Variants of a minibinder against a DUF6692 domain-containing protein

The starting design is a 72-residue minibinder that lays its first helix and third strand against strands and loops of a DUF6692 domain-containing protein from the Rhizobium/Agrobacterium group. All structures here are predicted, and binding outcomes are computed from them rather than measured.

Target sequence: MKNSLLSLLLLTSASLLSGCGEREAADDIISPPRSEEAARVLSGEEAIAGADIPTLDPATMVDAEIAKVLGSPAQCTFRYTSAGKPILALKGTPGGTATTAVLKVNAHLVELQPAGGDGNLVLTSGPISVTLAADDVQAEEKVEADMVFAIGESLRVGYSGYYQCGG

Starting binder: PEFRVSVRELDDGTIEVVVRAEEDPDAAVRIGLEVSRELRRRIAPTDPDRQLRIAYRPDRPPLEPGDFTVRR

This is the structural model for those sequences.
């Protein structure tokens, strides 16, 4: 609609159509700092490129980030704290070949695939490896669980946290 | 094997359990997780949402005040 845009341009910026333009509203394009751009989806290798690997931890994710990678809400999650947001989110049958997962590291979202572990759920993307140890990987009530996050041989770190499936 | 363990609070309030051992990093992480569960039991009455993180480090540093040893 070219006329709409031009009309906005012709009005004084003091009123908006009142108002002129936005340009994009441009104005609002008072952009947030660039460091607040939405996380991108990368492979595990790309996500850690240039990072100070020993300092990395998975970050909390919001629902929109989880859905961006999984295509749906998570079926199961792992969290650092009982009331916190997820740091690992899963779709599919945990312990099965159809499990897909997402985590956030170095400000990037990474999709993980099962790597075949029998007792524990192991999920990988390139050098990134996550092992989830829970007594019941399909538990519908929140349970304590352990997660080990590793990047090649450069980082191995564990978390005592909370796991829940169901929805 | 012997595992040296230290517990410290990071600047963001996370409690970090650092486990030092020259061998068996998987066992070192498991020892750290056991210590972290005991810490959670002690902390939860007053601060149930405190984050607990376990770090594995090869054991090379000199002894520090507050370190303790776990034997298996």
């Amino acid at each position: 609609m070219k006329n709409s845009l031009l009309s906005l341009l012709l009005l004084t910026s003091a009123s908006l159509l009142s108002g002129c333009g936005e340009r994009e509203a441009a104005d609002d394009i008072i952009s947030p700092p660039r460091s607040e751009e939405a996380a991108r989806v990368l492979s595990g290798e790309e996500a850690i490129a240039g990072a100070d690997i020993p300092t990395l931890d998975p970050a909390t994710m919001v629902d929109a980030e989880i859905a961006k990678v999984l295509g749906s809400p998570a079926q199961c999650t792992f969290r650092y704290t009982s009331a916190g947001k997820p740091i690992l989110a899963l779709k599919g049958t945990p312990g099965g070949t159809a499990t897909t997962a997402v985590l956030k590291v170095n400000a990037h979202l990474v999709e993980l695939q099962p790597a075949g572990g029998d007792g524990n759920l192991v999920l990988t993307s390139g050098p990134i490896s996550v092992t989830l140890a829970a007594d019941d990987v399909q538990a519908e009530e929140k349970v304590e669980a352990d997660m080990v996050f590793a990047i090649g041989e450069s980082l191995r770190v564990g978390y005592s946290g909370y796991y829940q499936c169901g929805g | 094997p012997e595992f040296r363990v230290s517990v410290r609070e990071l600047d963001d309030g996370t409690i970090e359990v650092v486990v030092r051992a020259e061998e068996d990093p998987d066992a070192a992480v498991r020892i750290g997780l056991e210590v972290s569960r005991e810490l959670r039991r002690r902390i939860a009455p007053t601060d149930p949402d405190r984050q607990l993180r376990i770090a594995y480090r090869p054991d090379r540093p000199p002894l520090e005040p507050g370190d303790f040893t776990v034997r298996r």

Along binder helix 1, Asp26 forms a salt bridge with target Arg156, and Val29 rests against the same arginine. Leu33 lies against target Asp146, whose charge is met by binder Arg37. Arg40 hydrogen-bonds to the backbone of target Ser160 and leans on target Tyr162. On binder strand 3, Gln51 contacts target Thr81 and Arg53 forms a salt bridge with target Asp57. Residues not labelled as the target's belong to the binder.

Per the model, p.Leu33Val probably impairs recognition of the target. The helix leucine lies against target Asp146, whereas the mutant cannot be placed reliably. Valine is shorter and less comfortable in a helix, and either property could be responsible. The starting design stays as the current lead.

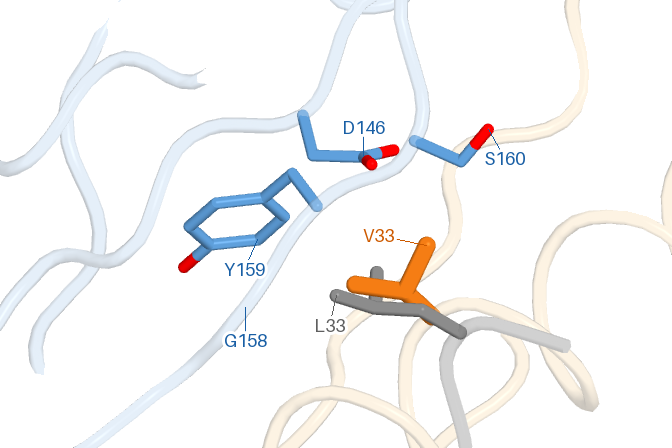
The p.Leu33Val site, with the old side chain in gray, the new one in orange, and target Asp146, Gly158, Tyr159 and Ser160 in blue. In every panel, a dashed line is a polar contact in that particular model; the text goes by what most predictions agree on, which may be fewer bonds.

Predicted binding with p.Asp49Gly + p.Asp59Pro worsens. Neither loop aspartate has a steady target contact, yet the mutant finds no dependable docking position. The contacts do not explain this, though altered loop flexibility might.

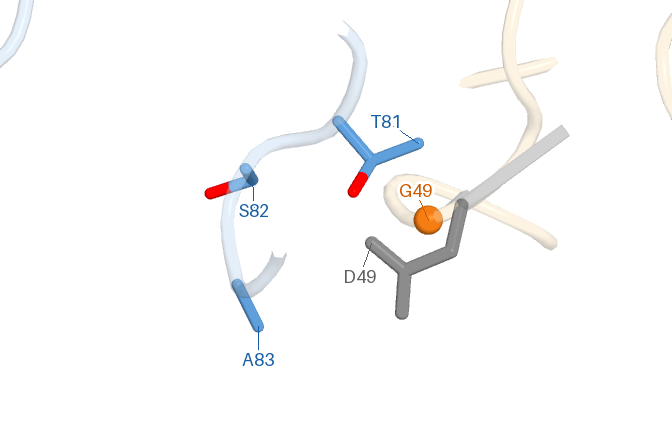
The p.Asp49Gly site near target Thr81, Ser82 and Ala83.

Carrying p.Arg53Ile, the binder is expected to bind worse than the current lead. Isoleucine suits a strand but cannot replace the salt bridge to target Asp57, a plausible reason why the complex becomes uncertain.

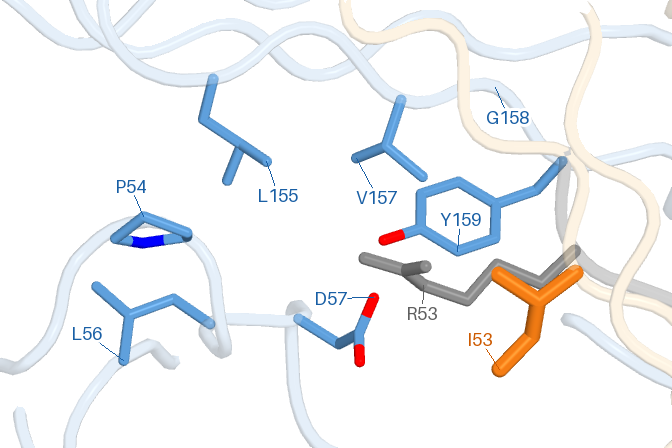
The p.Arg53Ile mutant laid onto the earlier pose, near target Asp57, Val157 and Tyr159.

The model suggests that p.Arg40Gln impairs recognition. Arginine reaches from the helix to target Ser160 and Tyr162, while the mutant has no well-defined placement. Glutamine can donate hydrogen bonds but may lack the necessary reach or charge.

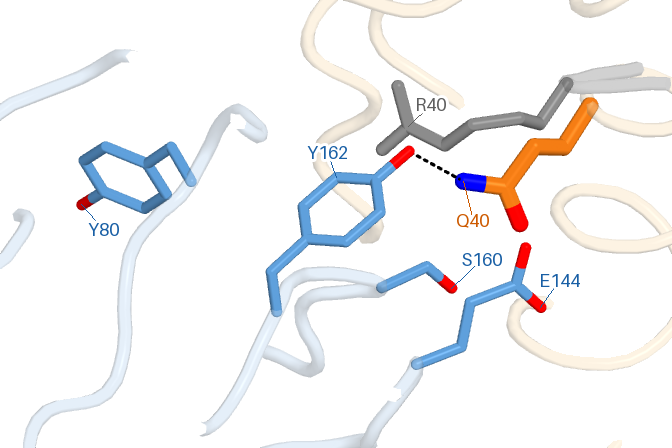
The p.Arg40Gln site with target Tyr80, Glu144, Ser160 and Tyr162.

Computed binding with p.Leu33Ala + p.Asp49Gly worsens, and no trustworthy arrangement emerges. Alanine removes most of the side chain that meets target Asp146, and glycine may loosen a loop. Their effects cannot be separated here.

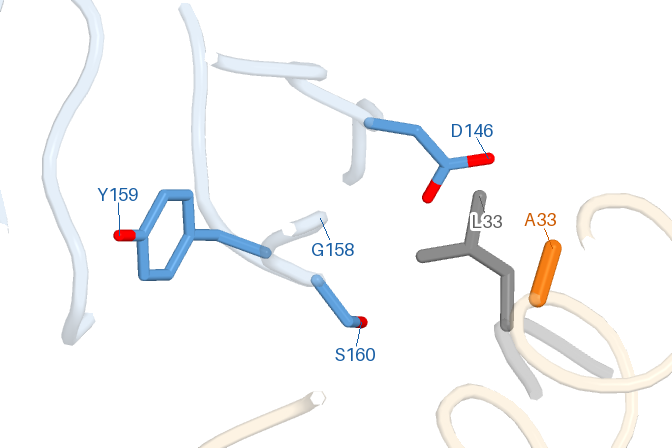
The p.Leu33Ala site laid onto the earlier pose, beside target Asp146, Gly158, Tyr159 and Ser160.

With p.Ser36Val, the binder is predicted to bind worse than the current lead. The helix serine only grazes target Ser160, yet the mutant's position is unresolved. A branched side chain may crowd this spot.

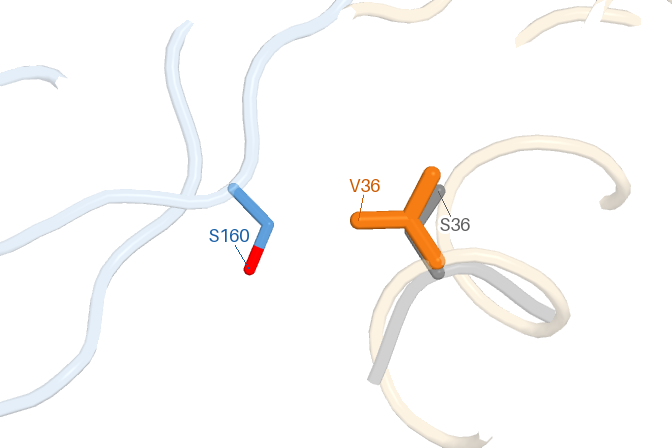
The p.Ser36Val site opposite target Ser160.

Per the model, p.Arg40Thr probably weakens recognition. No reliable complex is obtained, and threonine seems too short to reach target Ser160 and Tyr162 as arginine does. Two neutral polar replacements now suggest that polarity alone is insufficient.

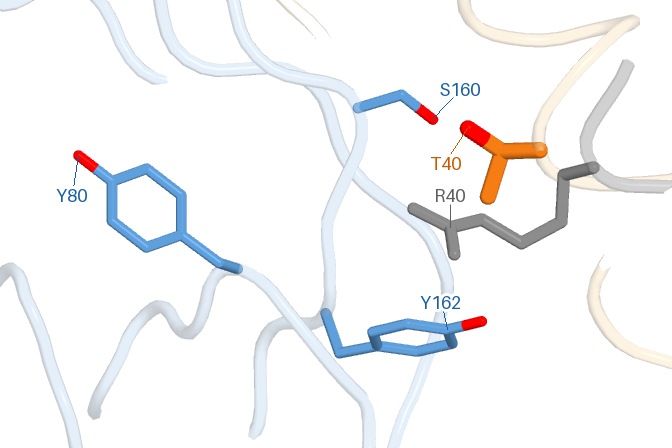
The p.Arg40Thr mutant laid onto the earlier pose, with target Tyr80, Ser160 and Tyr162.

Modelled binding with p.Gln51Ile improves greatly. This strand residue trades contact with target Thr81 for packing against target Tyr80. Leu33 also gains contact with target Gly158, and Leu52 with target Ser160. Isoleucine likely helps by offering the tyrosine a nonpolar surface and by favoring strand geometry. This mutant becomes the current lead.

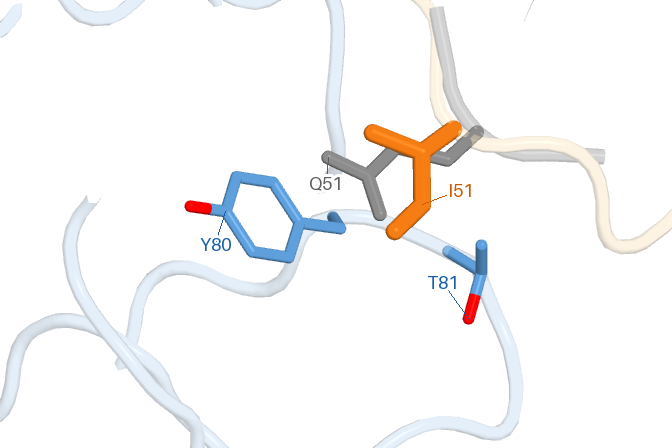
The p.Gln51Ile site beside target Tyr80 and Thr81.

Carrying p.Asp67Ser, the binder is expected to bind far worse than the current lead. Neither residue at this loop position holds a steady target contact, but the binder shifts, losing a hydrogen bond from Arg40 to target Tyr162 and the contact of Leu52 with target Ser160. The effect appears indirect, and the mutation is dropped.

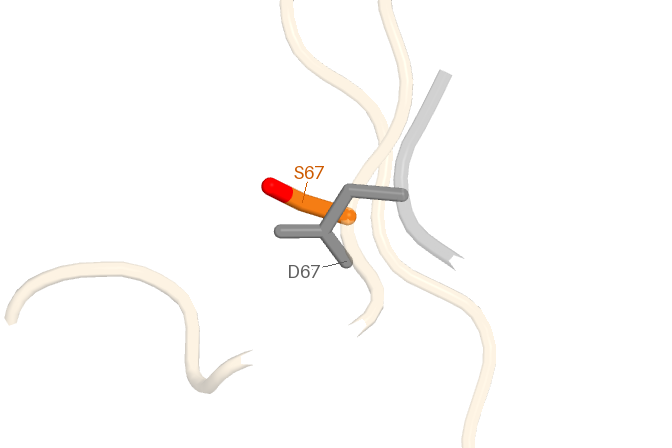
The p.Asp67Ser site, with the old binder laid onto the new pose and no target residue close enough to draw.

According to the model, p.Leu52Phe probably enhances recognition. Leucine sits against target Ser160, whereas phenylalanine only brushes target Gly158, Tyr159 and Ser160. The gains appear on the helix, where Arg40 and Arg41 form salt bridges with target Glu144 and Arg40 settles against target Ser160. The larger strand residue may adjust how the helix is presented. The mutation joins the current lead.

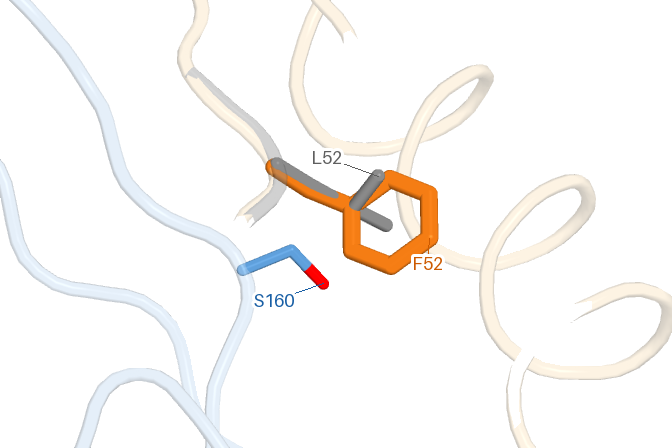
The p.Leu52Phe site next to target Ser160.

Predicted binding with p.Arg37Lys holds. Lysine keeps the salt bridge to target Asp146, suggesting that positive charge is what matters here. The bridge from Arg41 to target Glu144 and the contact of Ile54 with target Tyr159 disappear without evident cost. The current lead keeps arginine.

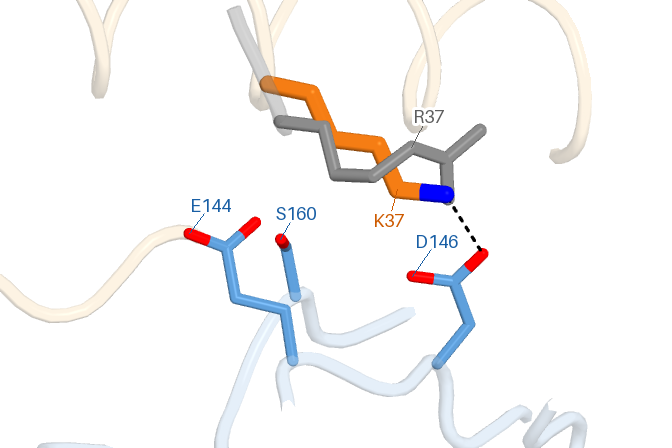
The p.Arg37Lys site with target Glu144, Asp146 and Ser160.

Carrying p.Leu33Gln, the binder is computed to bind worse than the current lead. Leucine by now covers target Asp146, Gly158 and Tyr159. Glutamine keeps only the first contact, and the binder moves. Taken with the valine mutant, this suggests a need for both length and nonpolar character, and leucine stays.

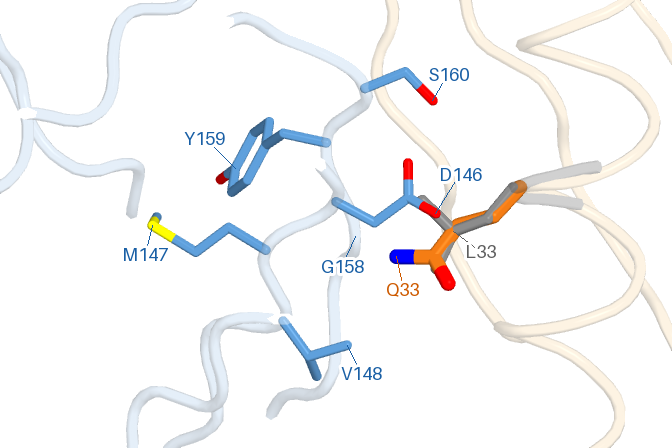
The p.Leu33Gln site facing target Asp146, Val148, Gly158 and Tyr159.

Per the model, p.Asp49Asn probably leaves recognition intact. Both loop residues just skim target Thr81, so the charge seems dispensable. The current lead is unchanged.

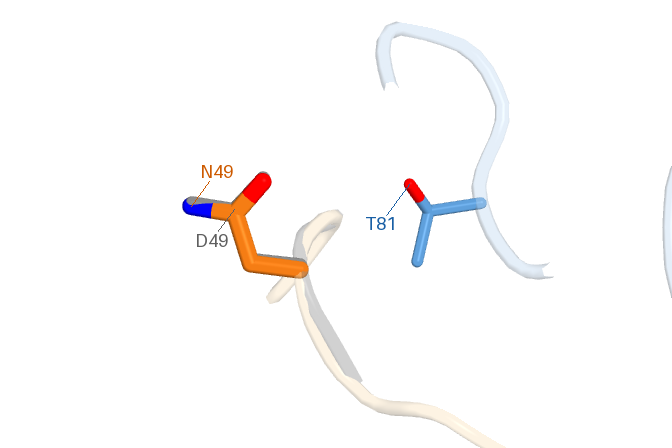
The p.Asp49Asn site beside target Thr81.

Computed binding with p.Ser36Met + p.Phe52Leu worsens sharply. In the current lead, Ser36 lightly touches target Ser160 and Phe52 skims target Gly158 through Ser160, while the mutant has no credible placement. Crowding by methionine, loss of the aromatic ring, or both could be responsible. Neither mutation is kept.

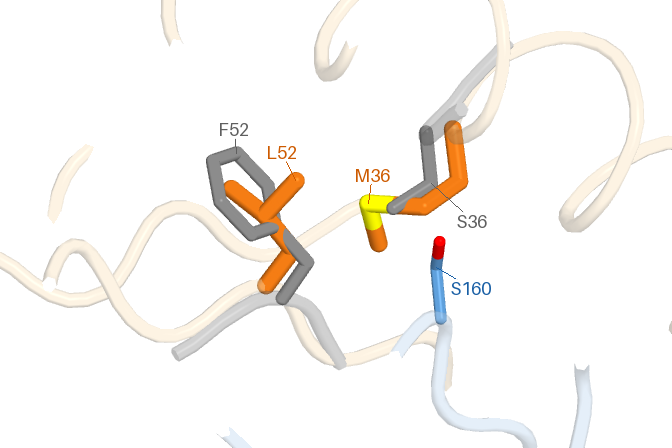
The p.Ser36Met + p.Phe52Leu sites around target Ser160.

With p.Ser36Ala + p.Arg53Ala, the binder is predicted to bind far worse than the current lead. Neither alanine engages the target steadily. Gone are the light touch of Ser36 on target Ser160, the Arg53 bridge to target Asp57, and its packing against target Val157 and Tyr159. The binder shifts so that its Arg57 pairs with target Asp57 and hydrogen-bonds to the backbone of target Pro54 and Thr55, while target Glu144 loses its Arg40 packing and Arg41 bridge. The new contacts apparently fail to compensate, and the pair is discarded.

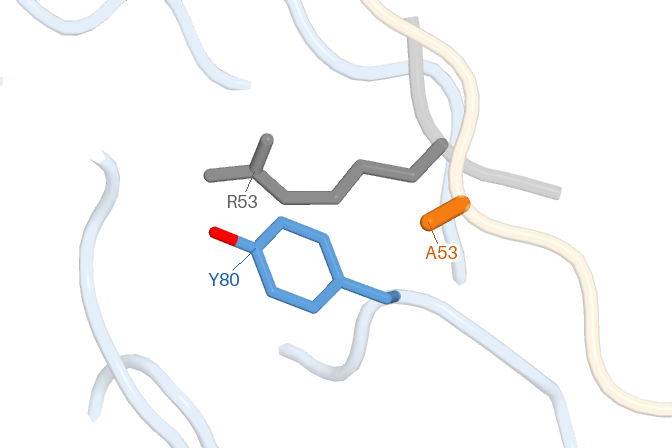
The p.Arg53Ala site, with the old binder laid onto the new pose and target Tyr80 drawn.

The model indicates that p.Ile54Val + p.Tyr56Ala probably enhances recognition. On strand 3, valine retains the backbone hydrogen bond and packing with target Gly158 but gives up contact with target Tyr159. Alanine, like the tyrosine it replaces, scarcely reaches target Arg156. These contacts do not explain the gain, and both mutations enter the current lead together.

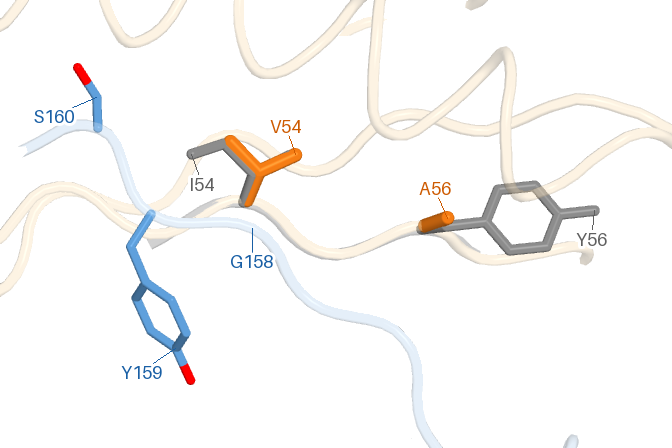
The p.Ile54Val + p.Tyr56Ala sites with target Gly158, Tyr159 and Ser160.

Modelled binding with p.Phe52Leu + p.Ala55Val worsens greatly. Phe52 now shares a backbone hydrogen bond with target Ser160, whereas leucine makes only glancing contacts. Position 55 goes from grazing target Arg156 to resting on target Val157. Arg40 switches its hydrogen bond to the backbone of target Ser160, and Arg41 loses target Glu144. The added packing seems unable to offset these changes, and the current lead stands.

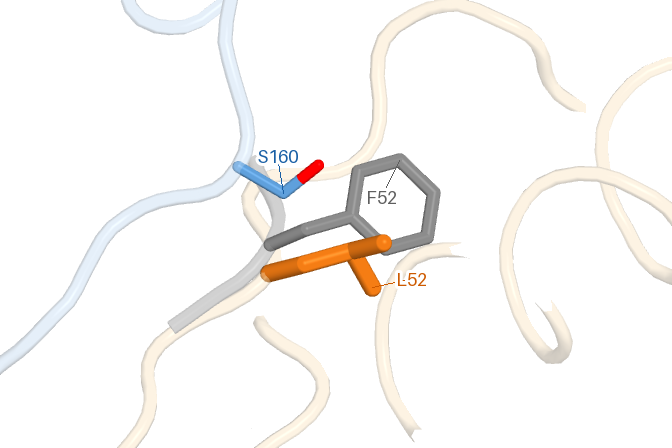
The p.Phe52Leu site of the double mutant, beside target Ser160.

Carrying p.Phe52Leu alone, the binder is expected to bind far worse than the current lead. Leucine contacts target Ser160 without the backbone hydrogen bond. Arg40 again turns to that serine's backbone and loses its packing and salt bridge with target Glu144, although Arg53 gains packing against target Asp57. This supports the inference that phenylalanine helps position both strand and helix.

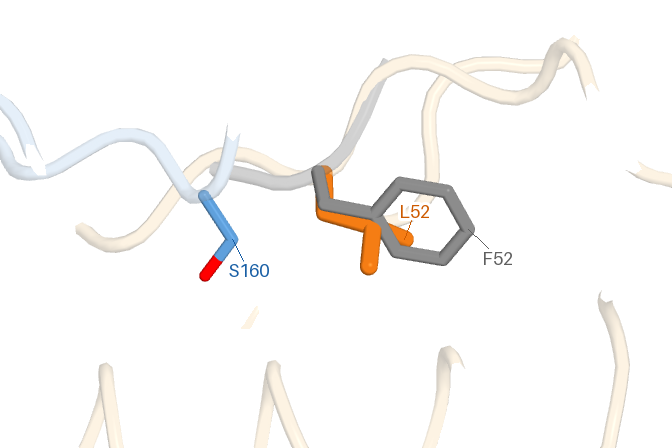
The single p.Phe52Leu mutation beside target Ser160.

The best design overall carries p.Gln51Ile + p.Leu52Phe + p.Ile54Val + p.Tyr56Ala. Its interface is confidently modelled, and its predicted binding is far better than that of the start.

Final binder: PEFRVSVRELDDGTIEVVVRAEEDPDAAVRIGLEVSRELRRRIAPTDPDRIFRVAARPDRPPLEPGDFTVRR

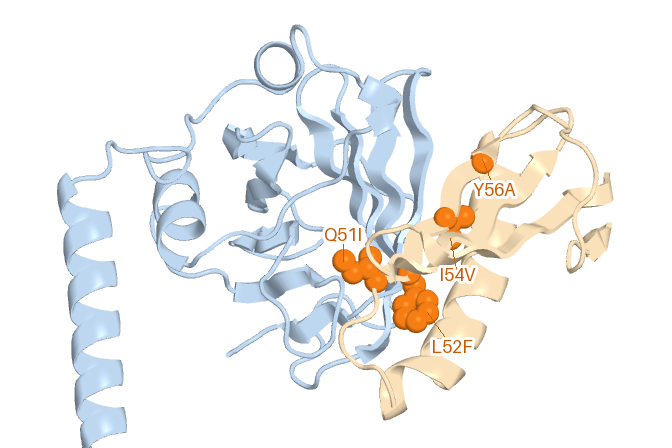
The whole final complex, with the target in pale blue, the binder in pale orange, and side chains that differ from the start as orange spheres.

The predictions favor a binder strand that pairs backbone to backbone with target Gly158 and Ser160, through Val54 and Phe52 respectively. On that strand they favor nonpolar Ile51 against target Tyr80, phenylalanine over leucine at 52, and Arg53 reaching target Asp57 across target Val157 and Tyr159. The smaller Val54 and Ala56 are supported only as a pair.

On the helix, they favor leucine at 33 and positive charges facing the target's acids: arginine or lysine at 37 for target Asp146, and a long arginine at 40 for target Glu144, Ser160 and Tyr162. Arg41 adds a bridge that seems less essential. Asp26 and Val29 meet target Arg156 but remain untested.

The predictions disfavor shorter or polar residues at 33, neutral replacements at 40 or 53, and probably added bulk at 36. Loops also deserve care, since position 49 tolerates asparagine, while serine in place of Asp67 is costly despite having no steady contact with the target.